How could an antibody grip a surface crowded with positive charge? That was the problem posed by this site on an HTH LytTR-type domain-containing protein. Its strands and loops presented lysines and arginines, flexible side chains that are costly to take out of water, among polar and hydrophobic neighbours.

The target sequence was: MESINLENNLKLSFEKLPHTIRLIISKTDEEWVCKKETLKKLFEFVNIDQAHVFRGRLQLIKIDDRITIQIKNENISTISAKTFKEVLNKLK

The starting antibody Fv was: VH: EVQLVQSGAEVKKPGSSVKVSCKASGYNFTDDETSWVRQAPGQGLEWMGEIKHDDGTTYYAQKFQGRVTITADESTSTAYMELSSLRSEDTAVYYCARQTYTGNGLIWYWGQGTLVTVSS VL: NFMLTQPHSVSESPGKTVTISCTRSSGSIDFYKVQWYQQRPGSAPTTVIYRDDNRLSGVPDRFSGSIDSSSNSASLTISGLKTEDEADYYCQSFRISRQRWVFGGGTKLTVL

The two are predicted to dock like this:
Amino acid sequence: MESINLENNLKLSFEKLPHTIRLIISKTDEEWVCKKETLKKLFEFVNIDQAHVFRGRLQLIKIDDRITIQIKNENISTISAKTFKEVLNKLK
Amino acid sequence: EVQLVQSGAEVKKPGSSVKVSCKASGYNFTDDETSWVRQAPGQGLEWMGEIKHDDGTTYYAQKFQGRVTITADESTSTAYMELSSLRSEDTAVYYCARQTYTGNGLIWYWGQGTLVTVSS
Amino acid sequence: NFMLTQPHSVSESPGKTVTISCTRSSGSIDFYKVQWYQQRPGSAPTTVIYRDDNRLSGVPDRFSGSIDSSSNSASLTISGLKTEDEADYYCQSFRISRQRWVFGGGTKLTVL
């Protein structure tokens, strides 16, 4: 399972499933929220200049080279599209 | 625009239960959530809990844990809140609110409210 | 845990400007996003502001939201005050760590 460390002891984890990737936001191993998407759609998301994946409690919003992670109305963290794409490449 | 219509006012005895319904019209988005909020006479807004419509997961305020049950019927776009072991201090207006996600954030749309009166 | 503290009441004359504060008891307001709701007597609440400063469609531009980091507070400002603005106003934020909503105590606005 690949992961990206975020601020405030938060973590974005990527769990590979048979047909999808489960993206998980957790704090100190306590899962707060998760969403599933295909690896193909995650690559489409990261390669578009302005893109949005997931609706609902967890949202990822890409503007140029930055991805904002949002839970409800709260901006949790912003990560680089490069870092996100590097993790996706490891999940191929 | 979403419209939320709640069930009518109820008069209940202490120790009984009440179940309030909240029907959404004009759309059916499973990524949305429904919160329940109550307001005792002359008092402020008090969040009770919510349900995620995509998987049925619920979150409850600690004060109501064990007495409140929130459910939904997605085929009718209706959410329900059931409060058990009613006491006189549960007399309040009970609101449902649909939480609609946009690309810019989360917006609450409120039902008209349901008065529940608990009296002997 | 934290609370959102509002003044119990504020008043001002028609045409003037009023500001309603919402102070967070602990943790930084810069991390939060604050919503504002209006409730007229006998009516359900309605959304005015979401995510600190975004007006809901149809809300007049004389309503605005802001954040003040130095006082750890959010504010709802209503300029050009009208008698129909007389209502209760509630701030609200989400508590991510417990996945719960928190409302302020509410502020009664009187237009004299």
């Amino acid at each position: 399972m690949e992961s990206i460390n975020l601020e405030n002891n938060l973590k974005l984890s990527f769990e590979k499933l048979p047909h999808t990737i489960r993206l998980i936001i957790s704090k100190t191993d306590e899962e707060w929220v998760c969403k599933k998407e295909t690896l193909k759609k995650l690559f489409e998301f990261v390669n578009i200049d302005q893109a949005h994946v997931f609706r609902g409690r967890l949202q990822l919003i890409k503007i140029d080279d930055r991805i904002t992670i949002q839970i409800k109305n709260e901006n949790i963290s912003t990560i680089s599209a490069k870092t996100f794409k590097e993790v996706l490449n490891k999940l191929k | 625009e979403v419209q939320l219509v709640q069930s009518g006012a109820e008069v209940k005895k202490p120790g009984s239960s009440v179940k309030v319904s909240c029907k959404a019209s004009g759309y059916n988005f499973t990524d949305d959530e429904t919160s329940w909020v109550r307001q005792a006479p002359g008092q402020g807004l008090e969040w009770m809990g919510e349900i995620k419509h995509d998987d049925g997961t619920t979150y409850y305020a600690q004060k109501f844990q064990g007495r409140v049950t929130i459910t939904a019927d997605e085929s009718t776009s209706t959410a329900y809140m059931e409060l058990s072991s009613l006491r006189s201090e549960d007399t309040a207006v009970y609101y449902c609110a649909r939480q609609t996600y946009t690309g810019n954030g989360l917006i609450w749309y409120w039902g008209q409210g349901t008065l529940v009166t608990v009296s002997s | 845990n934290f609370m959102l503290t509002q003044p119990h009441s504020v008043s001002e004359s028609p045409g003037k400007t009023v500001t309603i504060s919402c102070t967070r008891s602990s943790g930084s307001i810069d991390f939060y996003k604050v919503q504002w709701y209006q409730q007229r007597p006998g009516s359900a609440p309605t959304t005015v502001i979401y995510r600190d400063d975004n007006r809901l469609s149809g809300v007049p531009d004389r309503f605005s939201g802001s954040i003040d980091s130095s006082s750890n507070s959010a504010s709802l400002t209503i300029s050009g005050l009208k008698t129909e603005d007389e209502a209760d106003y509630y701030c609200q934020s989400f508590r991510i760590s417990r996945q719960r909503w928190v409302f302020g105590g509410g502020t009664k606005l009187t237009v004299l």

Every structure and binding effect here was computed, and none was measured. H: and L: mark the binder's heavy and light chains, unprefixed residues belong to the target, and numbering is sequential along each chain. Each trial built on the best design so far.

The first trial was L:S93Y + L:I96V, in CDR-L3. The serine had grazed E74, and the isoleucine had rested against W32 and I76. The thing to know about this pair was that it greatly weakened predicted binding. No reliable pose emerged, so crowding by tyrosine and lost packing with valine were only possibilities.

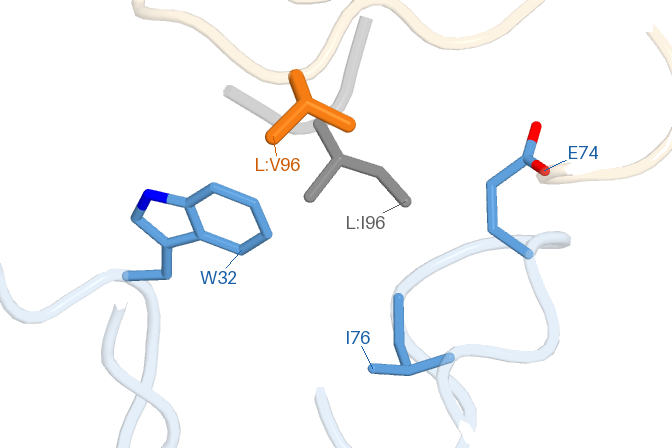
L:I96V is laid onto the earlier pose near W32, E74 and I76, with the old side chain gray, the new one orange and target residues blue. Dashes in these pictures mark polar contacts in a single prediction; the text follows the consensus of the predictions, so the two can differ.

Next came H:N28T + L:Y32A, in each chain's first CDR. The asparagine had made no lasting target contact, and the tyrosine had just brushed E74. What this did to modelled binding was strengthen it, and both substitutions were kept. Neither new residue engaged further, so their own contacts didn't explain the gain. Elsewhere, H:Y59 gained a hydrogen bond to the W32 backbone.

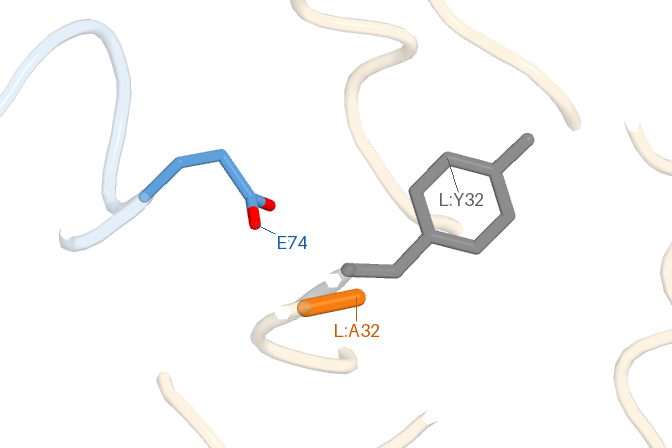
L:Y32A is shown beside E74.

H:E33D + L:F94T changed a CDR-H1 glutamate that formed salt bridges with R57 and K72, and a CDR-L3 ring lying against K72 and E74. Versus the best design so far, this variant was predicted to bind far more weakly. It could not be placed with confidence. Perhaps the shorter side chains no longer reached K72.

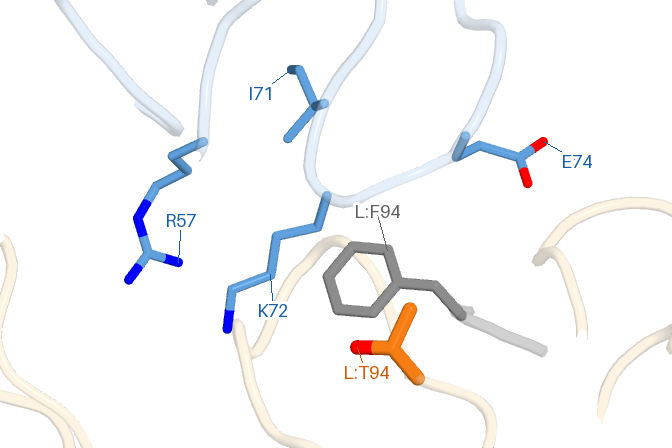
L:F94T is shown with R57, I71, K72 and E74.

Then came H:Y101F + L:K33S. The CDR-H3 tyrosine had lain along R55, G56 and R57, and the CDR-L1 lysine against N73 and E74. The point about this pair was that it sharply reduced computed affinity. Without a dependable structure, the missing hydroxyl and the lost lysine packing both remained suspects.

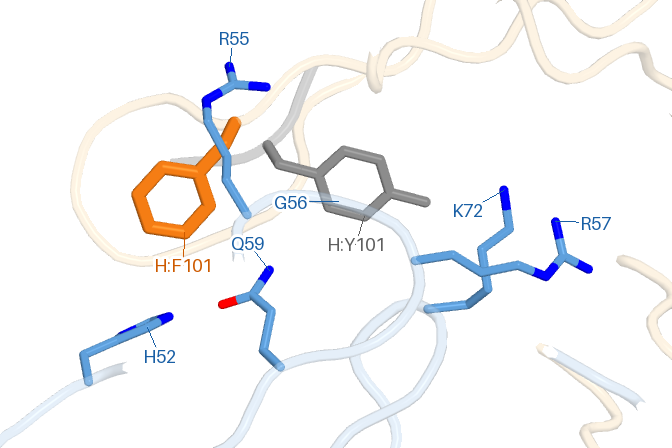
H:Y101F is laid onto the earlier pose near R55, G56, R57 and K72.

In H:T102I + H:L106I + L:F94V, the threonine had skimmed Q59, while the leucine and phenylalanine had both leaned on K72. The effect on predicted binding was to weaken it greatly, and the pose became uncertain. Side chains branching close to the backbone may have fitted poorly around that lysine.

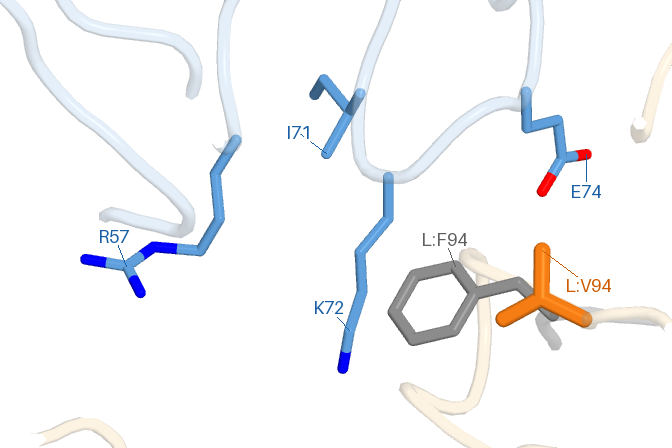
L:F94V is shown with R57, I71, K72 and E74.

H:Q99Y + H:T100W + L:R51H followed. The glutamine had hydrogen-bonded to K72, the threonine had grazed R55, and the CDR-L2 arginine had bonded to N75 and the N73 backbone. Against the best design so far, this was modelled as a much weaker binder. No trustworthy pose resulted, though adjacent new aromatic rings could have crowded CDR-H3.

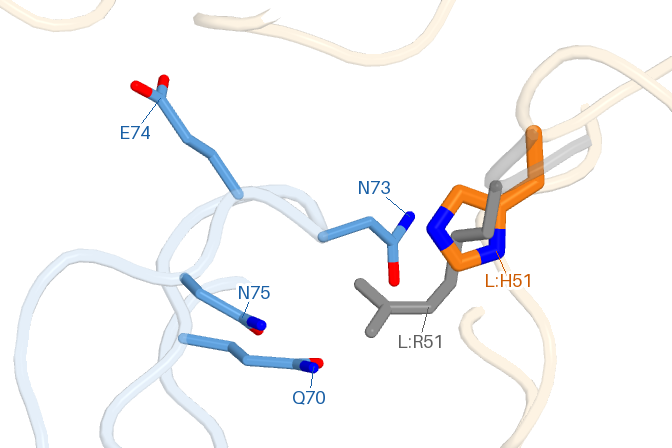
L:R51H is shown with Q70, N73, E74 and N75.

H:Q99Y + L:R51L + L:F94L replaced those same hydrogen-bonding residues, along with the ring against K72 and E74. The thing to know here was that predicted binding weakened. L:L94 kept the ring's partners, but H:Y99 made no lasting contact, L:L51 scarcely reached N73, and H:E33 lost its bridge to K72. Those polar losses plausibly accounted for the decline.

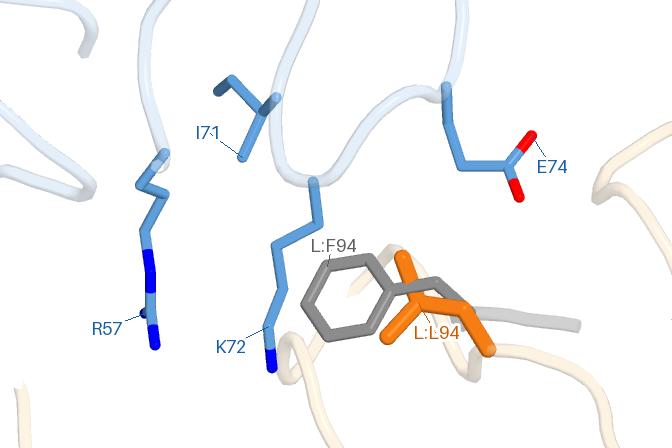
L:F94L is shown with R57, I71, K72 and E74.

The next trial was H:F29Y + H:L106N + L:Q35L. The phenylalanine had touched R55, the leucine had touched K72 and bonded through its backbone to N73, and the glutamine had also bonded to N73. What these did to computed binding was weaken it severely. The complex was too uncertain to reveal why.

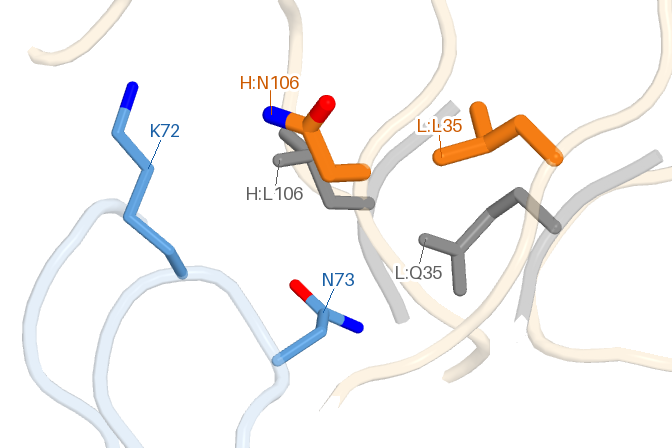
H:L106N + L:Q35L is shown with K72 and N73.

In H:G105V + L:W101E, the CDR-H3 glycine had hardly met N73, and the CDR-L3 tryptophan had pressed against K72. Versus the best design so far, this variant was predicted to bind far more strongly, and it took over. The valine stayed marginal, while L:E101 formed a salt bridge with K72. A carboxylate probably compensated the lysine's charge better than a ring had, although neither substitution was tried alone.

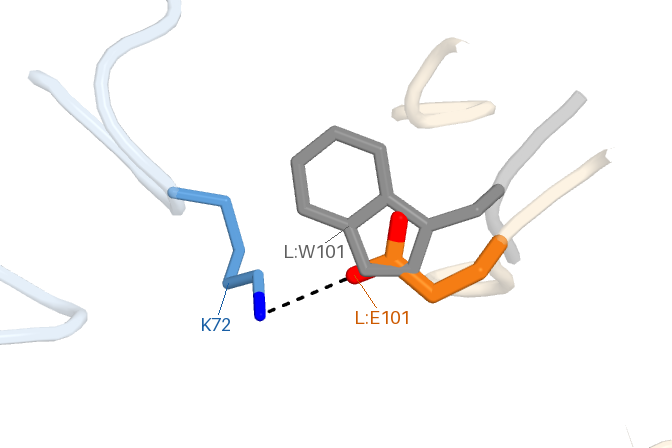
L:W101E is shown beside K72.

H:V105G + H:L106N restored the glycine near N73 and replaced the leucine whose backbone bonded to that residue. The point about this pair was that it greatly lowered predicted affinity. The asparagine only brushed K72 and N73, and both H:E33 and H:E50 lost their bridges to K72. Disturbing that charge network was a likely cost.

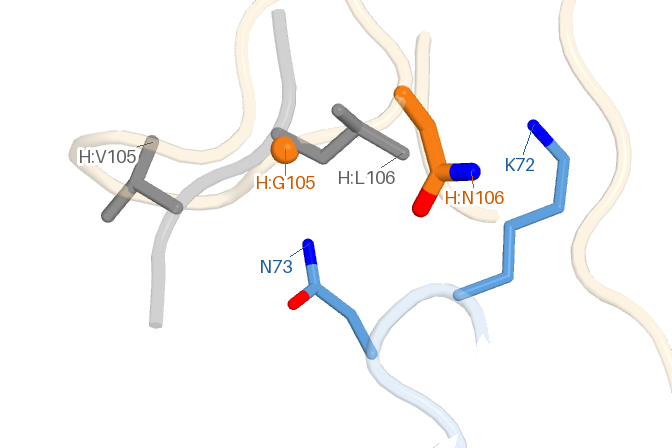
H:V105G + H:L106N is shown with K72 and N73.

Then came H:D31N + H:K52D. The aspartate had paired with K35 and touched R55, and the CDR-H2 lysine had lain against V33 and R57. Their effect on modelled binding was to weaken it greatly. H:N31 lost the bridge to K35, though H:D52 and H:D55 formed their own. Meanwhile H:Y59 lost its bond to W32, and H:Y101 its packing on R57. Extra charge pairing apparently could not offset the altered fit.

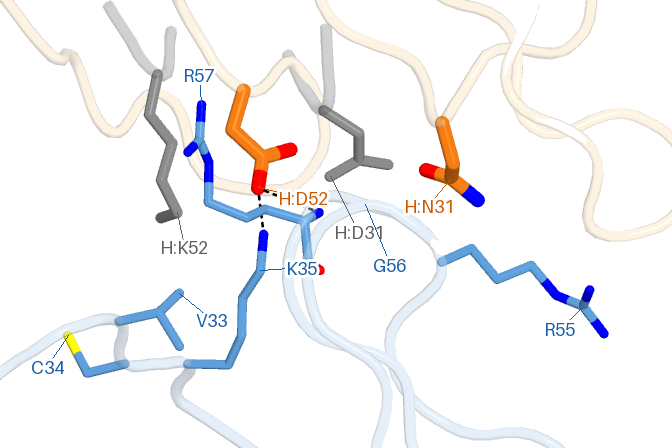
H:D31N + H:K52D is shown with V33, K35, R55 and R57.

H:E33Y + H:V105Y + H:L106W put aromatics in place of the glutamate bridging R57 and K72 and of two residues beside N73. Compared with the best design so far, this was expected to bind far more weakly. No convincing pose was found, leaving lost charge and excess bulk as reasonable guesses.

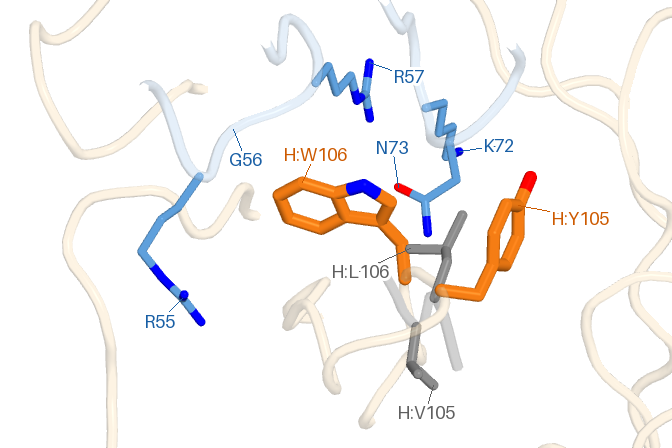
H:V105Y + H:L106W is shown with R57, K72 and N73.

In H:Y59R + H:N104P, the tyrosine had bonded to R57 and the W32 backbone, while the asparagine had skimmed Q59, Q70 and N73. The thing to know was that predicted binding fell steeply. The proline remained peripheral, but H:R59 lost the tyrosine's bonds and brought positive charge close to R57, which suggested repulsion.

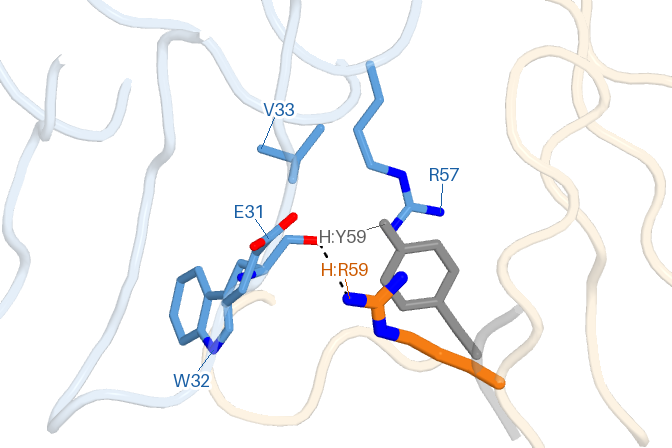
H:Y59R is shown with E31, W32, V33 and R57.

Next was H:Y101F + H:L106Y + L:N54K. The tyrosine had covered G56, R57 and N73, the leucine's backbone had bonded to N73, and the asparagine had no regular target partner. What this did to computed affinity was reduce it sharply. H:Y106 now lay against G56, R57 and K72, while H:F101 met R55, G56 and Q59. The added ring may have displaced its neighbour.

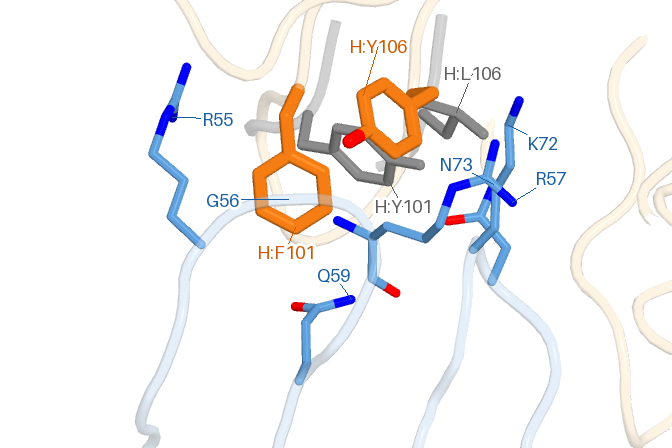
H:Y101F + H:L106Y is shown with R55, G56, R57, Q59 and K72.

H:Y101Q + L:I96Y + L:E101D changed that same tyrosine, the isoleucine against W32, E74 and I76, and the glutamate paired with K72. Versus the best design so far, this was modelled as a far weaker binder. The aspartate kept the bridge, the glutamine bonded to G56 and Q59, and the new tyrosine met W32 and I71. However, H:K52 and H:Y59 lost contacts, hinting that the new interactions came at the expense of CDR-H2.

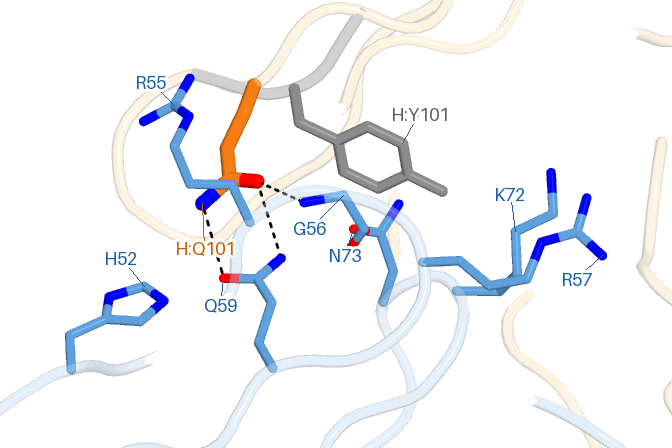
H:Y101Q is shown with R55, G56, R57 and Q59.

H:Q99I + H:V105G + H:L106N lay entirely in CDR-H3. The glutamine had bonded to K72, the valine had grazed N73, and the leucine's backbone had bonded to N73. The point about this trio was that it strengthened predicted binding, and it was carried forward. H:I99 scarcely touched K72, but H:N106 kept the backbone bond and added hydrogen bonds to N73 and the K72 backbone. The other two substitutions had fared badly without H:Q99I, so it made the difference in this setting. Perhaps removing the glutamine let the asparagine settle without disrupting the acids around K72.

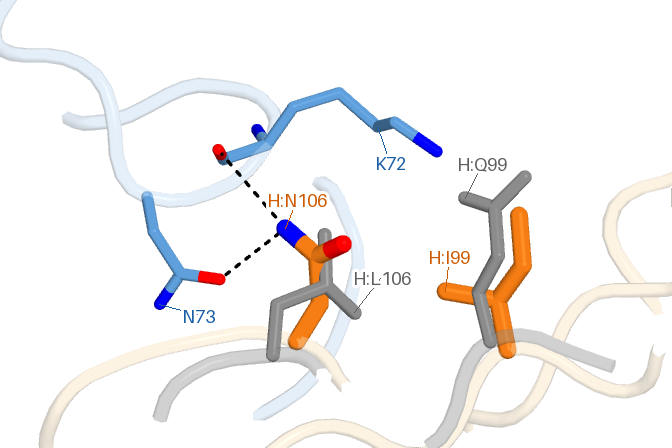
H:Q99I + H:L106N is shown with K72 and N73.

H:E33D + H:Y101F shortened the acid bridging R57 and K72, and removed the hydroxyl from the ring covering G56, R57, K72 and N73. The effect on modelled binding was to weaken it. H:D33 bridged only R57, and H:F101 no longer touched N73. Reach seemed to matter, though the two effects could not be separated.

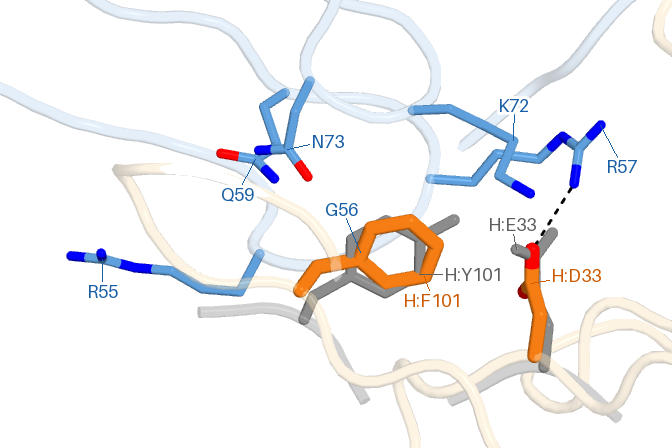
H:E33D + H:Y101F is shown with G56, R57, K72 and N73.

In H:N106L + L:K33S, the asparagine had bonded to K72 and N73, and the lysine had lain against E74. Against the best design so far, this variant was predicted to bind much more weakly. The leucine touched K72 without those bonds, the serine kept only a backbone bond to E74, and H:E33 lost its bridge to K72. The hold on that loop had probably loosened.

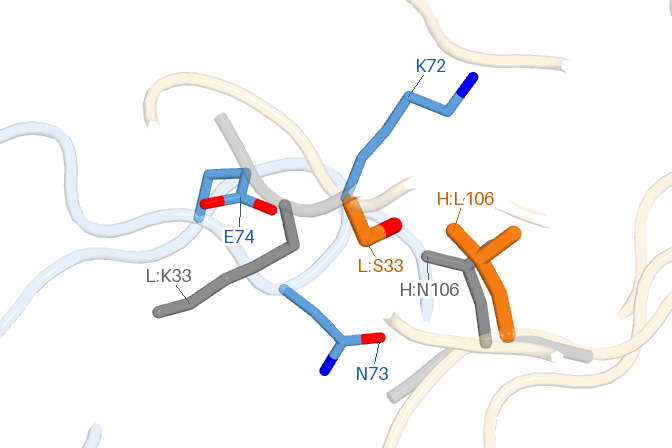
H:N106L + L:K33S is shown with K72, N73 and E74.

The best design overall therefore carried H:N28T + H:Q99I + H:L106N + L:Y32A + L:W101E. Its interface was confidently modelled, and it was predicted to bind far better than the start.

Its sequence was: VH: EVQLVQSGAEVKKPGSSVKVSCKASGYTFTDDETSWVRQAPGQGLEWMGEIKHDDGTTYYAQKFQGRVTITADESTSTAYMELSSLRSEDTAVYYCARITYTGNGNIWYWGQGTLVTVSS VL: NFMLTQPHSVSESPGKTVTISCTRSSGSIDFAKVQWYQQRPGSAPTTVIYRDDNRLSGVPDRFSGSIDSSSNSASLTISGLKTEDEADYYCQSFRISRQREVFGGGTKLTVL

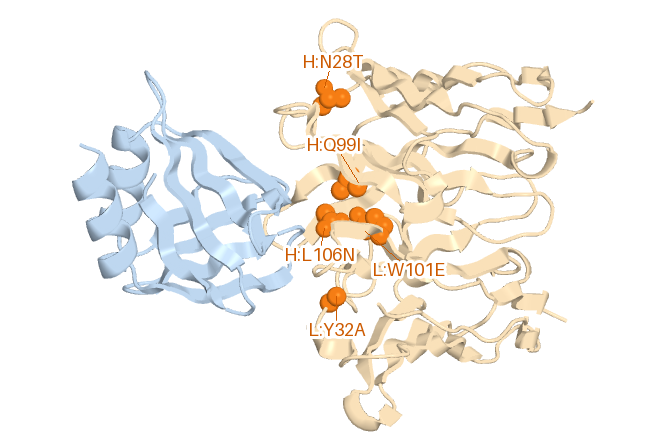
The whole final complex is shown with the target pale blue, the binder pale orange and side chains differing from the start as orange spheres.

So what did this target want? The predictions favoured well-placed acids: glutamates at H:33 and H:50 reaching both R57 and K72, another at L:101 for K72, and aspartates at H:31 and H:54 for K35. Around them, they favoured the rings of H:Y59, H:Y101 and L:F94 against R57, with H:K52 along V33 and hydrophobic L:I96 against W32 and I76. The stretch from K72 to E74 suited hydrogen-bonding partners, namely L:K33, L:R51 and H:N106, the last only when accompanied by H:I99.

The predictions disfavoured shortening or removing the acid at H:33, putting arginine at H:59, trimming H:Y101 or L:F94, and adding large aromatics to CDR-H3. Those cautions came from combined substitutions, so none was established alone. Taken together, the predictions favoured keeping the charge network around R57 and K72 intact over simply adding contacts.